The binder covers a surface of a glyoxylase-like metal-dependent hydrolase from Bacillota where an exposed strand edge runs beside a hydrophobic patch, with charged residues around the rim.

Target sequence: MEIKHVGKRGILFTFFELENSRYDCVTNVYAIKGNQYFFICDTYLGPYFMKKVKQYLESNFGKKKYIIFNSHSHWDHIWGNSAFDNCMIIAHEKCKDLIEKNAQDELIENAERFAKENIHIVLPNITFEKKITFEEEGLEFFYSPGHTEDSASCYDYISNTLFVGDNIDNPIPSCICWNELKKYKDTLEQYSKIGADIIVQSHGDLNDKEVIRKNIAYISKLMTNEKIAFDDKDVLKKHLKNIEYLRQIGIC

Starting minibinder, 94 residues: GTRVYREGGIPILEIEVQSPATLPIILGFAVSNLPNVRVEDDDVRVRLFVVKSPRSDATLDEAEAMLRRIGAAVDGARGDADRLRRAFAELAAQ

Backbone model:
Amino acid sequence: MEIKHVGKRGILFTFFELENSRYDCVTNVYAIKGNQYFFICDTYLGPYFMKKVKQYLESNFGKKKYIIFNSHSHWDHIWGNSAFDNCMIIAHEKCKDLIEKNAQDELIENAERFAKENIHIVLPNITFEKKITFEEEGLEFFYSPGHTEDSASCYDYISNTLFVGDNIDNPIPSCICWNELKKYKDTLEQYSKIGADIIVQSHGDLNDKEVIRKNIAYISKLMTNEKIAFDDKDVLKKHLKNIEYLRQIGIC
Amino acid sequence: GTRVYREGGIPILEIEVQSPATLPIILGFAVSNLPNVRVEDDDVRVRLFVVKSPRSDATLDEAEAMLRRIGAAVDGARGDADRLRRAFAELAAQ
Repeated sequence: MEIKHVGKRGILFTFFELENSRYDCVTNVYAIKGNQYFFICDTYLGPYFMKKVKQYLESNFGKKKYIIFNSHSHWDHIWGNSAFDNCMIIAHEKCKDLIEKNAQDELIENAERFAKENIHIVLPNITFEKKITFEEEGLEFFYSPGHTEDSASCYDYISNTLFVGDNIDNPIPSCICWNELKKYKDTLEQYSKIGADIIVQSHGDLNDKEVIRKNIAYISKLMTNEKIAFDDKDVLKKHLKNIEYLRQIGIC
Repeated sequence: GTRVYREGGIPILEIEVQSPATLPIILGFAVSNLPNVRVEDDDVRVRLFVVKSPRSDATLDEAEAMLRRIGAAVDGARGDADRLRRAFAELAAQ
């Protein structure tokens, strides 16, 4: 686990258990030291990892209550929710529905390889359709469909820092998992209007707002069937995965 | 102020938020005492909907009664977060 301080009050926890797997990525949990609360964006692969996050935060900043945000329903973002079963767990309403529908099957499929312990699925207990704003905390959680239909984001307008989950990667999205490219582009354009200085992704490094432009350009080229070429082998691999998904559903 | 009513049979607590500090306290108490909470936030008001679940034993009448107790505590606190925490602690002890 690596730790970086982000802007005025963010803490990025980077984990490596998915490296050298078929997913082959680093994975981030993003914490925000709020006025009254610690906010935790996603909960990774279980309570084992969330205990390390809690220990760091409490040892360095004292004890606070926790509020949890799930960016979307994929298993690698939610298995640690049970470390916070007495806390608010906030998500978009579609995210809660998809966790309830799919999380147990995804656990069965992936637990032998990636679970450090017996995992208990805990659902979000606060949902929203459009947004929730915690004004004293300087945070807004908002619906931002893209990577998936159920994707949502967290904007810290005190620090001008935007947590985007899996909606952005550099220079292109790592995984397109939803067939509505126009709605995805609309989300990326909304991010551009926000104008955050720091973009926090669930996978990869911190970026500035230039990454938003790159992702918009890429989604636009996919929508027009423009030929796309990459010299970088890692970027090409991401692109070919995206194309394979889109071909399977008949978009390109 | 607060209001409790039904829309399409669904109990709703409508809150004109008087202080930014109170919303997380209200939601924290709501998740401990209600089965399913959906939030609508339009920058002027916050509406808490208690969503019916086929698997919940709680009735909509019981949910409405809890929303009325929450609303009364919010009104009595007049935007004071410490007063609201105390009112909720007293309510939870009953």

At the start, the binder's first helix rests on target Met88, Ile126 and Phe134, while its third strand pairs with the backbone of target Thr127. All structures and outcomes here are computed predictions, and real binding may differ. Each step is compared with the incumbent, the best design so far.

Q: Is the Asn33Ser and Val44Glu variant a predicted improvement over the start?

A: No, it is a setback. Neither binder position keeps a steady hold on the target before or after, so the contacts do not explain the loss.

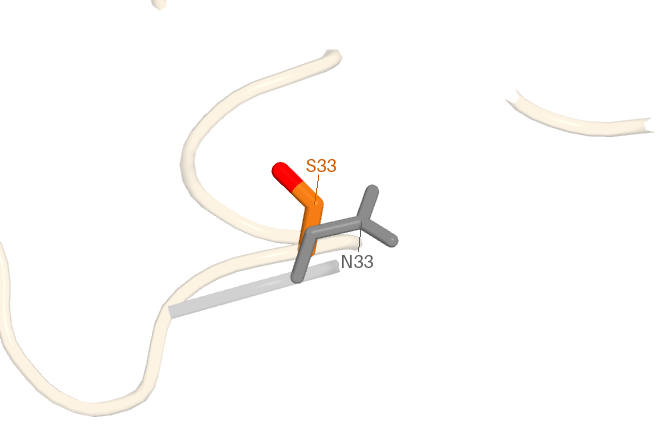
Asn33Ser is shown with the old side chain gray and the new one orange; target residues, blue in close-ups, are too distant to appear here. Only one of the repeated predictions is pictured each time, with dashes for its possible hydrogen bonds; the description keeps to bonds found in a majority of the models.

Q: Does the binder gain or lose predicted affinity with Gly28Ala and Asp43Gly?

A: It loses affinity. Binder position 28 only grazes target Met88 either way. Gly43 gives up a salt bridge to target Lys131, and binder Leu23 leaves target Phe134. Either substitution could be responsible.

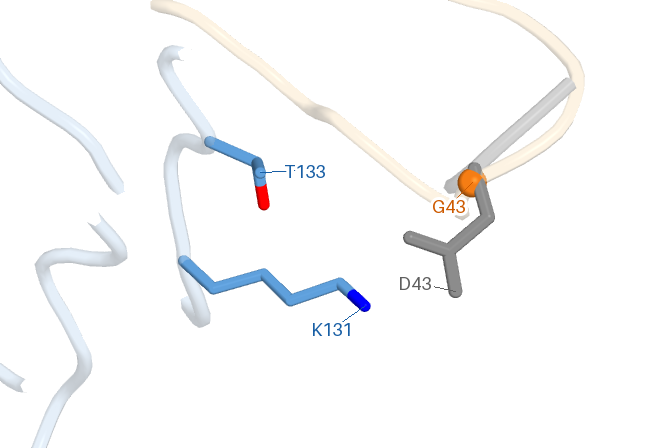
Asp43Gly is shown with target Lys131 and Thr133.

Q: For modelled binding, is Gly28Ile with Arg85Asp an upgrade or a downgrade?

A: A large downgrade, with no reliable placement of the binder. Beforehand, binder Gly28 skims target Met88, and binder Arg85 skims target Gln36. A branched isoleucine may crowd the helix against the target, though the charge reversal could also matter.

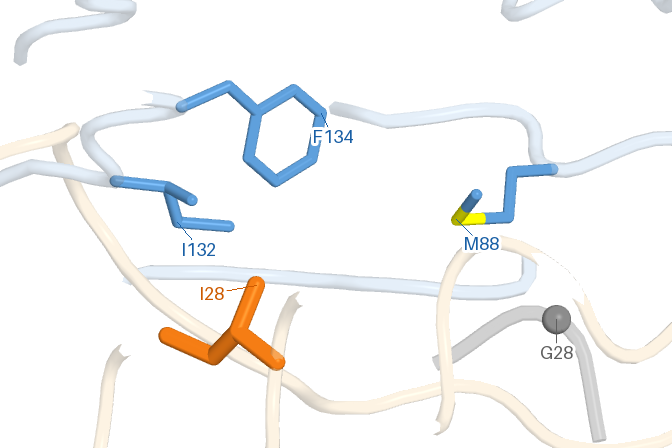
Gly28Ile is laid onto the earlier pose, near target Met88, Ile132 and Phe134.

Q: Do Asn33Ser and Pro35Phe raise predicted binding?

A: They do, greatly, and both carry forward. Binder Ser33 has no lasting contact, and Phe35 merely brushes target Asn125. Nearby, however, binder Val37 gains a backbone hydrogen bond to Asn125, while binder Asn36 and Val39 settle against target Asn125 and Phe128, respectively. Removing proline may let the strand pair more fully, although neither substitution is tested alone. The gain comes despite some lost helix packing and a lost hydrogen bond from Asn36 to target Lys96.

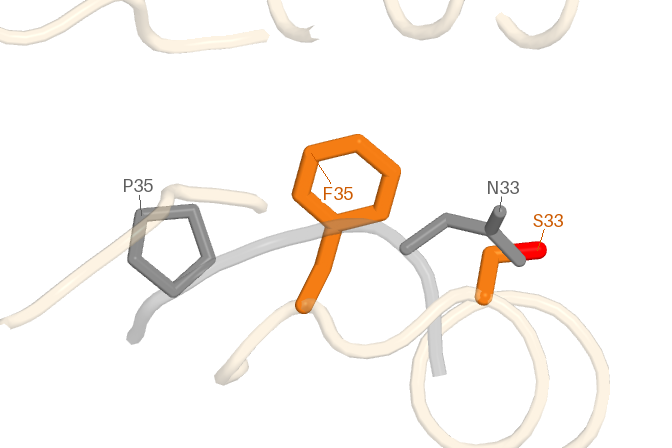
Pro35Phe and Asn33Ser are shown, with no target residue near enough to draw.

Q: Would passing over Leu34Ala with Arg38Pro mean missing a better binder?

A: No, predicted binding falls sharply, and the binder's position becomes uncertain. Binder Leu34 has no steady contact to lose, and Arg38 only grazes target Glu93 and Thr127. Proline, with its constrained backbone and missing amide hydrogen, plausibly distorts the pairing strand.

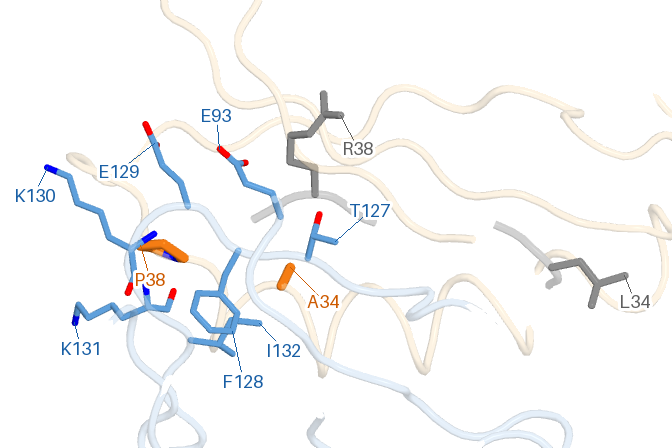
Arg38Pro and Leu34Ala are laid onto the earlier pose, beside target Glu93 and Thr127 through Ile132.

Q: How would binding shift with Asp43Gly and Asp57Ser?

A: It is expected to stay about level, so the incumbent remains. Binder Asp43 gives up its salt bridge to target Lys131, packing against Ile132 and hydrogen bonds to Thr133, while binder position 57 stays unengaged. These loop contacts seem to be worth less than their appearance suggests.

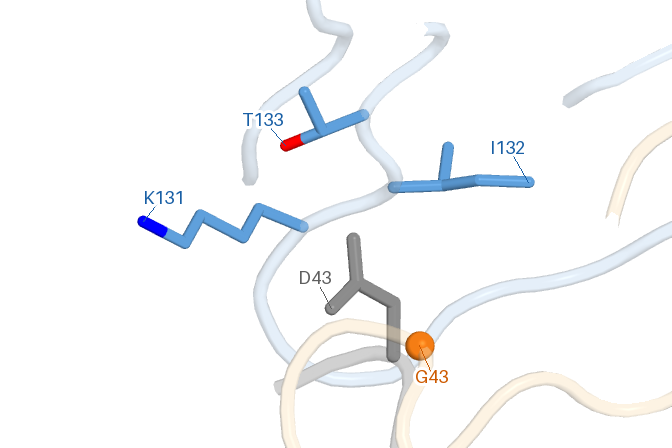
Asp43Gly is shown with target Lys131, Ile132 and Thr133.

Q: Is the Val39Trp and Asp42Tyr variant a predicted improvement over the incumbent?

A: No, it is far worse, and no dependable bound arrangement emerges. In the incumbent, binder Val39 pairs with the target backbone and fits against Phe128 and Ile132, while binder Asp42 lies on target Lys130 and Lys131. Tryptophan may be too bulky for that fit, but tyrosine could share the blame.

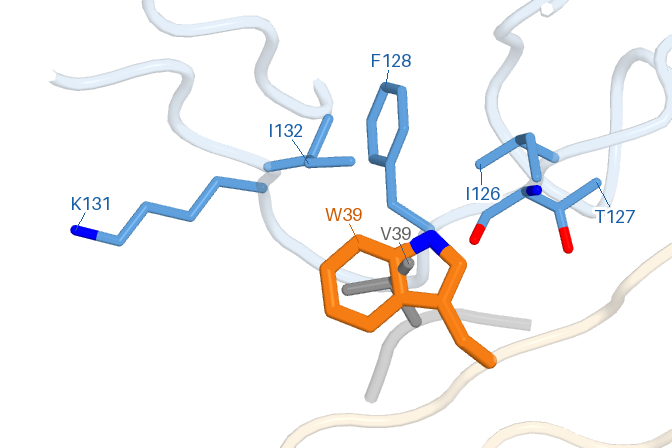
Val39Trp is shown with target Ile126, Thr127, Phe128, Lys131 and Ile132.

Q: Does the binder gain or lose predicted affinity with Asn36Asp and Asp43Gly?

A: It gains a great deal, and this variant becomes the incumbent. Binder Asp36 still rests on target Asn125 and adds a salt bridge to target Lys96. Gly43 sheds its loop contacts, and binder Val39 loses a backbone bond to target Glu129. Since Asp43Gly brings no gain in its earlier pairings, the new charge pair is the likelier cause.

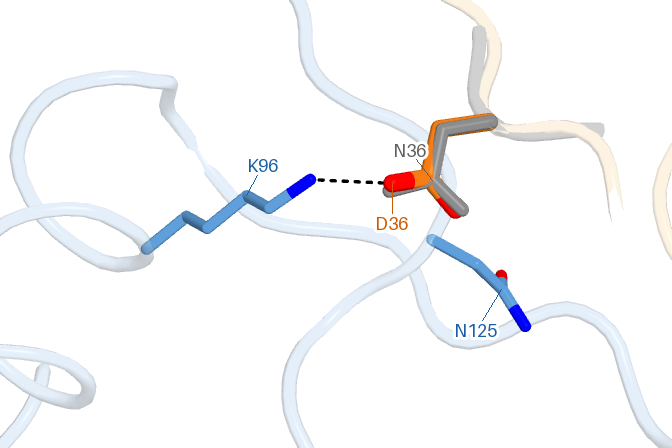
Asn36Asp is shown with target Lys96 and Asn125.

Q: For modelled binding, is Leu27His with Arg38Lys an upgrade or a downgrade?

A: A large downgrade, and the binder shifts position. Binder Leu27 spans target Met88, Ile126 and Phe134, whereas histidine keeps only Met88. Binder Lys38 forms salt bridges to target Glu93 and Glu129, but these apparently cannot offset a polar ring on the hydrophobic patch.

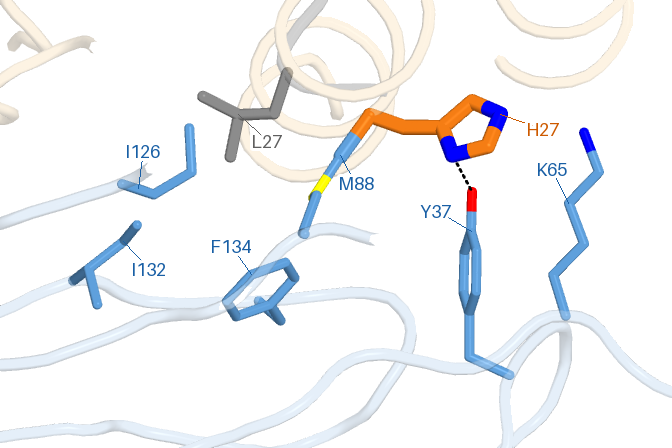
Leu27His is shown with target residues including Met88, Ile126 and Phe134.

Q: Do Asp41Glu and Arg55His raise predicted binding?

A: They don't; they lower it steeply. Binder position 41 trades packing against target Lys131 for a glancing contact with the like-charged Glu129. Binder His55 loses arginine's salt bridge and hydrogen bond to target Asp85, probably because histidine is shorter and mostly neutral. Either loss could matter.

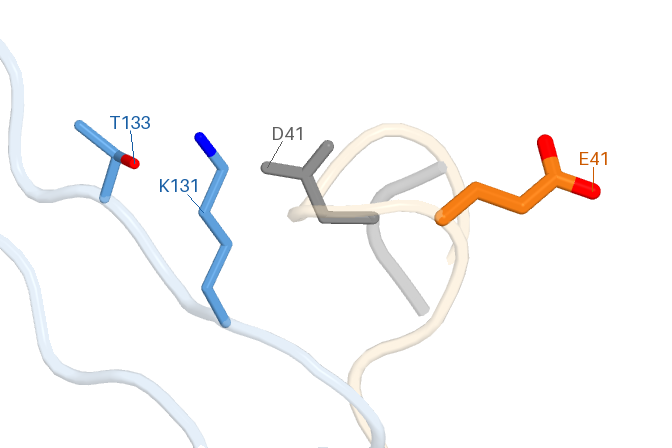
Asp41Glu is shown with target Lys131 and Thr133.

Q: Would skipping Asp36Leu with Asp41Gln mean missing a better binder?

A: No, computed binding declines heavily. Binder Leu36 still touches target Asn125 but cannot form the salt bridge to Lys96. Binder Gln41 swaps target Lys131 for packing and a hydrogen bond at Thr133, and binder Leu27 slips off target Met88. The lost charge pair is a likely contributor.

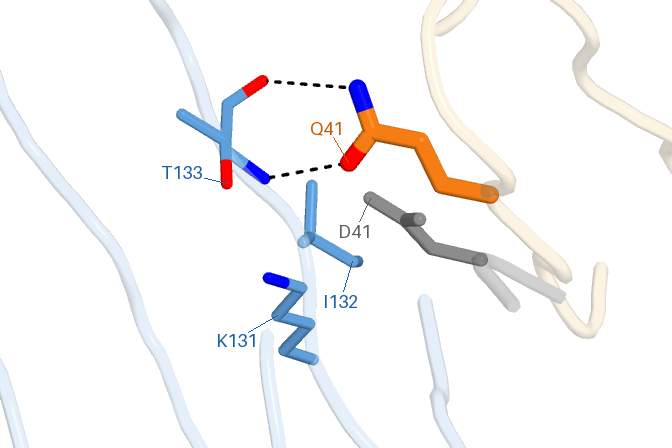
Asp41Gln is shown with target Lys131, Ile132 and Thr133.

Q: How would binding shift with Ala21Ser and Val37Thr?

A: It is predicted to weaken greatly. Binder Ser21 sits more closely against target Glu136, and binder Thr37 keeps the backbone bonds to target Asn125 and Thr127. Elsewhere, binder Leu27 leaves target Met88, and binder Arg55 loses its bond to the backbone of target Asp85. A hydroxyl may be unwelcome near target Ile126, but the local contacts explain little.

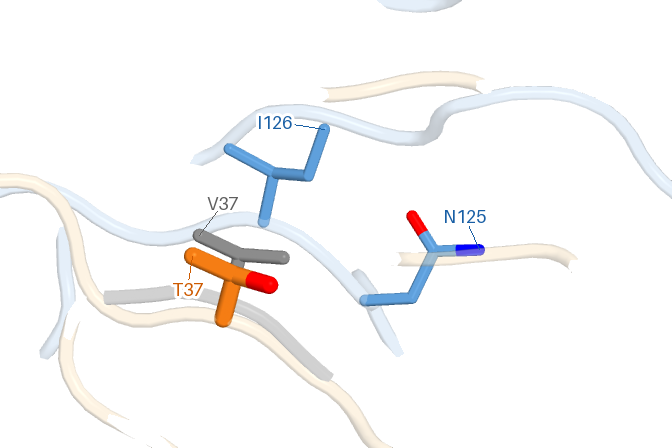
Val37Thr is shown with target Asn125 and Ile126.

Q: Is the Asp36Tyr and Arg55Lys variant a predicted improvement over the incumbent?

A: No, it is a major setback. Binder Lys55 preserves the interactions with target Asp85. Binder Tyr36 spreads over target Lys96, Leu123 and Asn125 but forfeits the salt bridge, and binder Leu27 again loses Met88. This suggests that charge serves position 36 better than bulk.

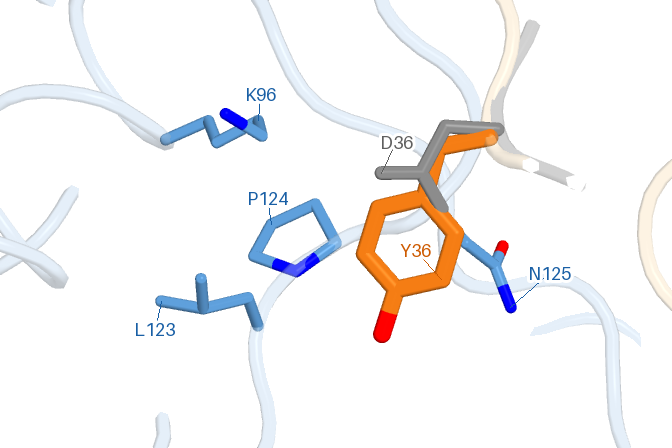
Asp36Tyr is shown with target Lys96, Leu123, Pro124 and Asn125.

Q: Does the binder gain or lose predicted affinity with Phe35Thr and Asp41Gln?

A: It loses affinity. Binder position 35 still only skims target Asn125, and Gln41 again moves from target Lys131 to Thr133. Binder Leu27 and Val31 both lose target Met88, so the cost may be an indirect loosening of the helix.

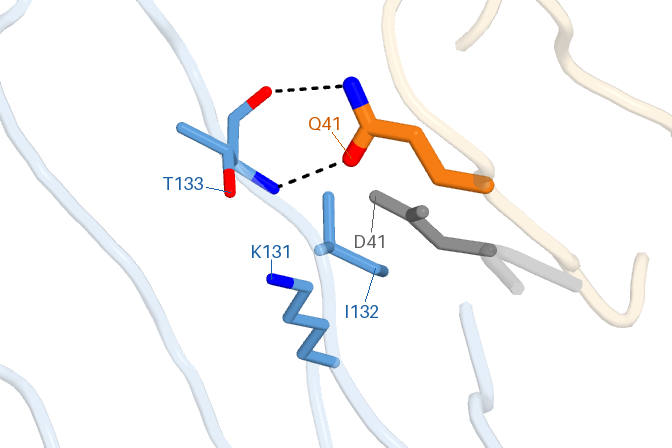
Asp41Gln is shown beside target Lys131, Ile132 and Thr133.

Q: For modelled binding, is Glu40Asp with Thr59Ser an upgrade or a downgrade?

A: A large downgrade. Binder position 40 remains an acid near target Glu129, and position 59 has no steady partner. Binder Pro24 and Asp41 lose their packing on target Tyr37 and Lys131, respectively, but the contacts leave the size of the drop unexplained.

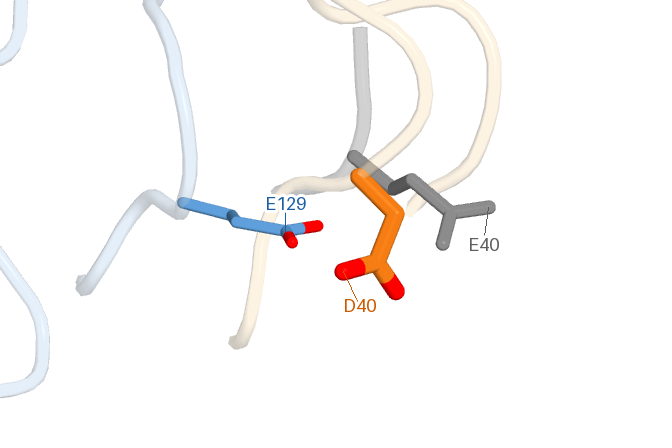
Glu40Asp is shown with target Glu129.

Q: Do Pro24Leu and Met66Glu raise predicted binding?

A: They don't; they lower it. Binder Leu24 keeps target Tyr37 and Phe134 and reaches Met88 and Glu136, yet binder Leu27 loses Met88. The leucines may compete for space, or Glu66, which makes no steady target contact, may unsettle the binder's second helix.

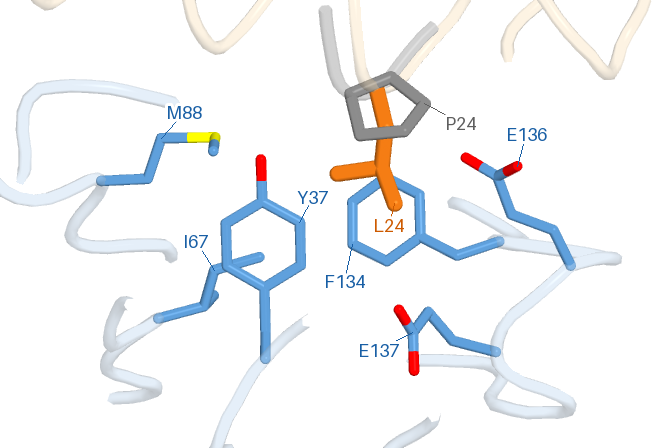
Pro24Leu is shown with target residues including Tyr37, Met88, Phe134 and Glu136.

The best design carries Asn33Ser, Pro35Phe, Asn36Asp and Asp43Gly. It is predicted to bind far better than the start, with a confidently modelled interface.

Final sequence: GTRVYREGGIPILEIEVQSPATLPIILGFAVSSLFDVRVEDDGVRVRLFVVKSPRSDATLDEAEAMLRRIGAAVDGARGDADRLRRAFAELAAQ

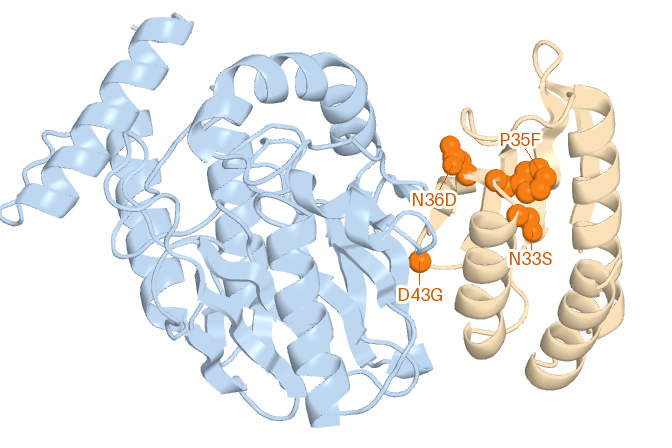
The final complex shows the target in pale blue and the binder in pale orange, with side chains that differ from the start as orange spheres.

The predictions favor a binder that covers the hydrophobic patch and extends the target's sheet. On the helix, nonpolar Leu27 and Val31 cover target Met88 and Ile126, while Pro24 joins Leu27 on target Phe134. On the strand, compact, nonpolar Val37 and Val39 supply backbone pairing at target Asn125 and Thr127. At the rim, the favored charges are an acid at binder position 36 facing target Lys96 and a long, positive side chain at 55 facing target Asp85. Binder Phe35, Glu40 and Asp41 seem best retained, whereas position 43 can do without a side chain.

Because the substitutions come in pairs, individual preferences remain inferences. The predictions argue against proline in the pairing strand, bulk at binder positions 28 and 39, and polar groups at 27 and 37, and they show that added contacts alone do not ensure a better design.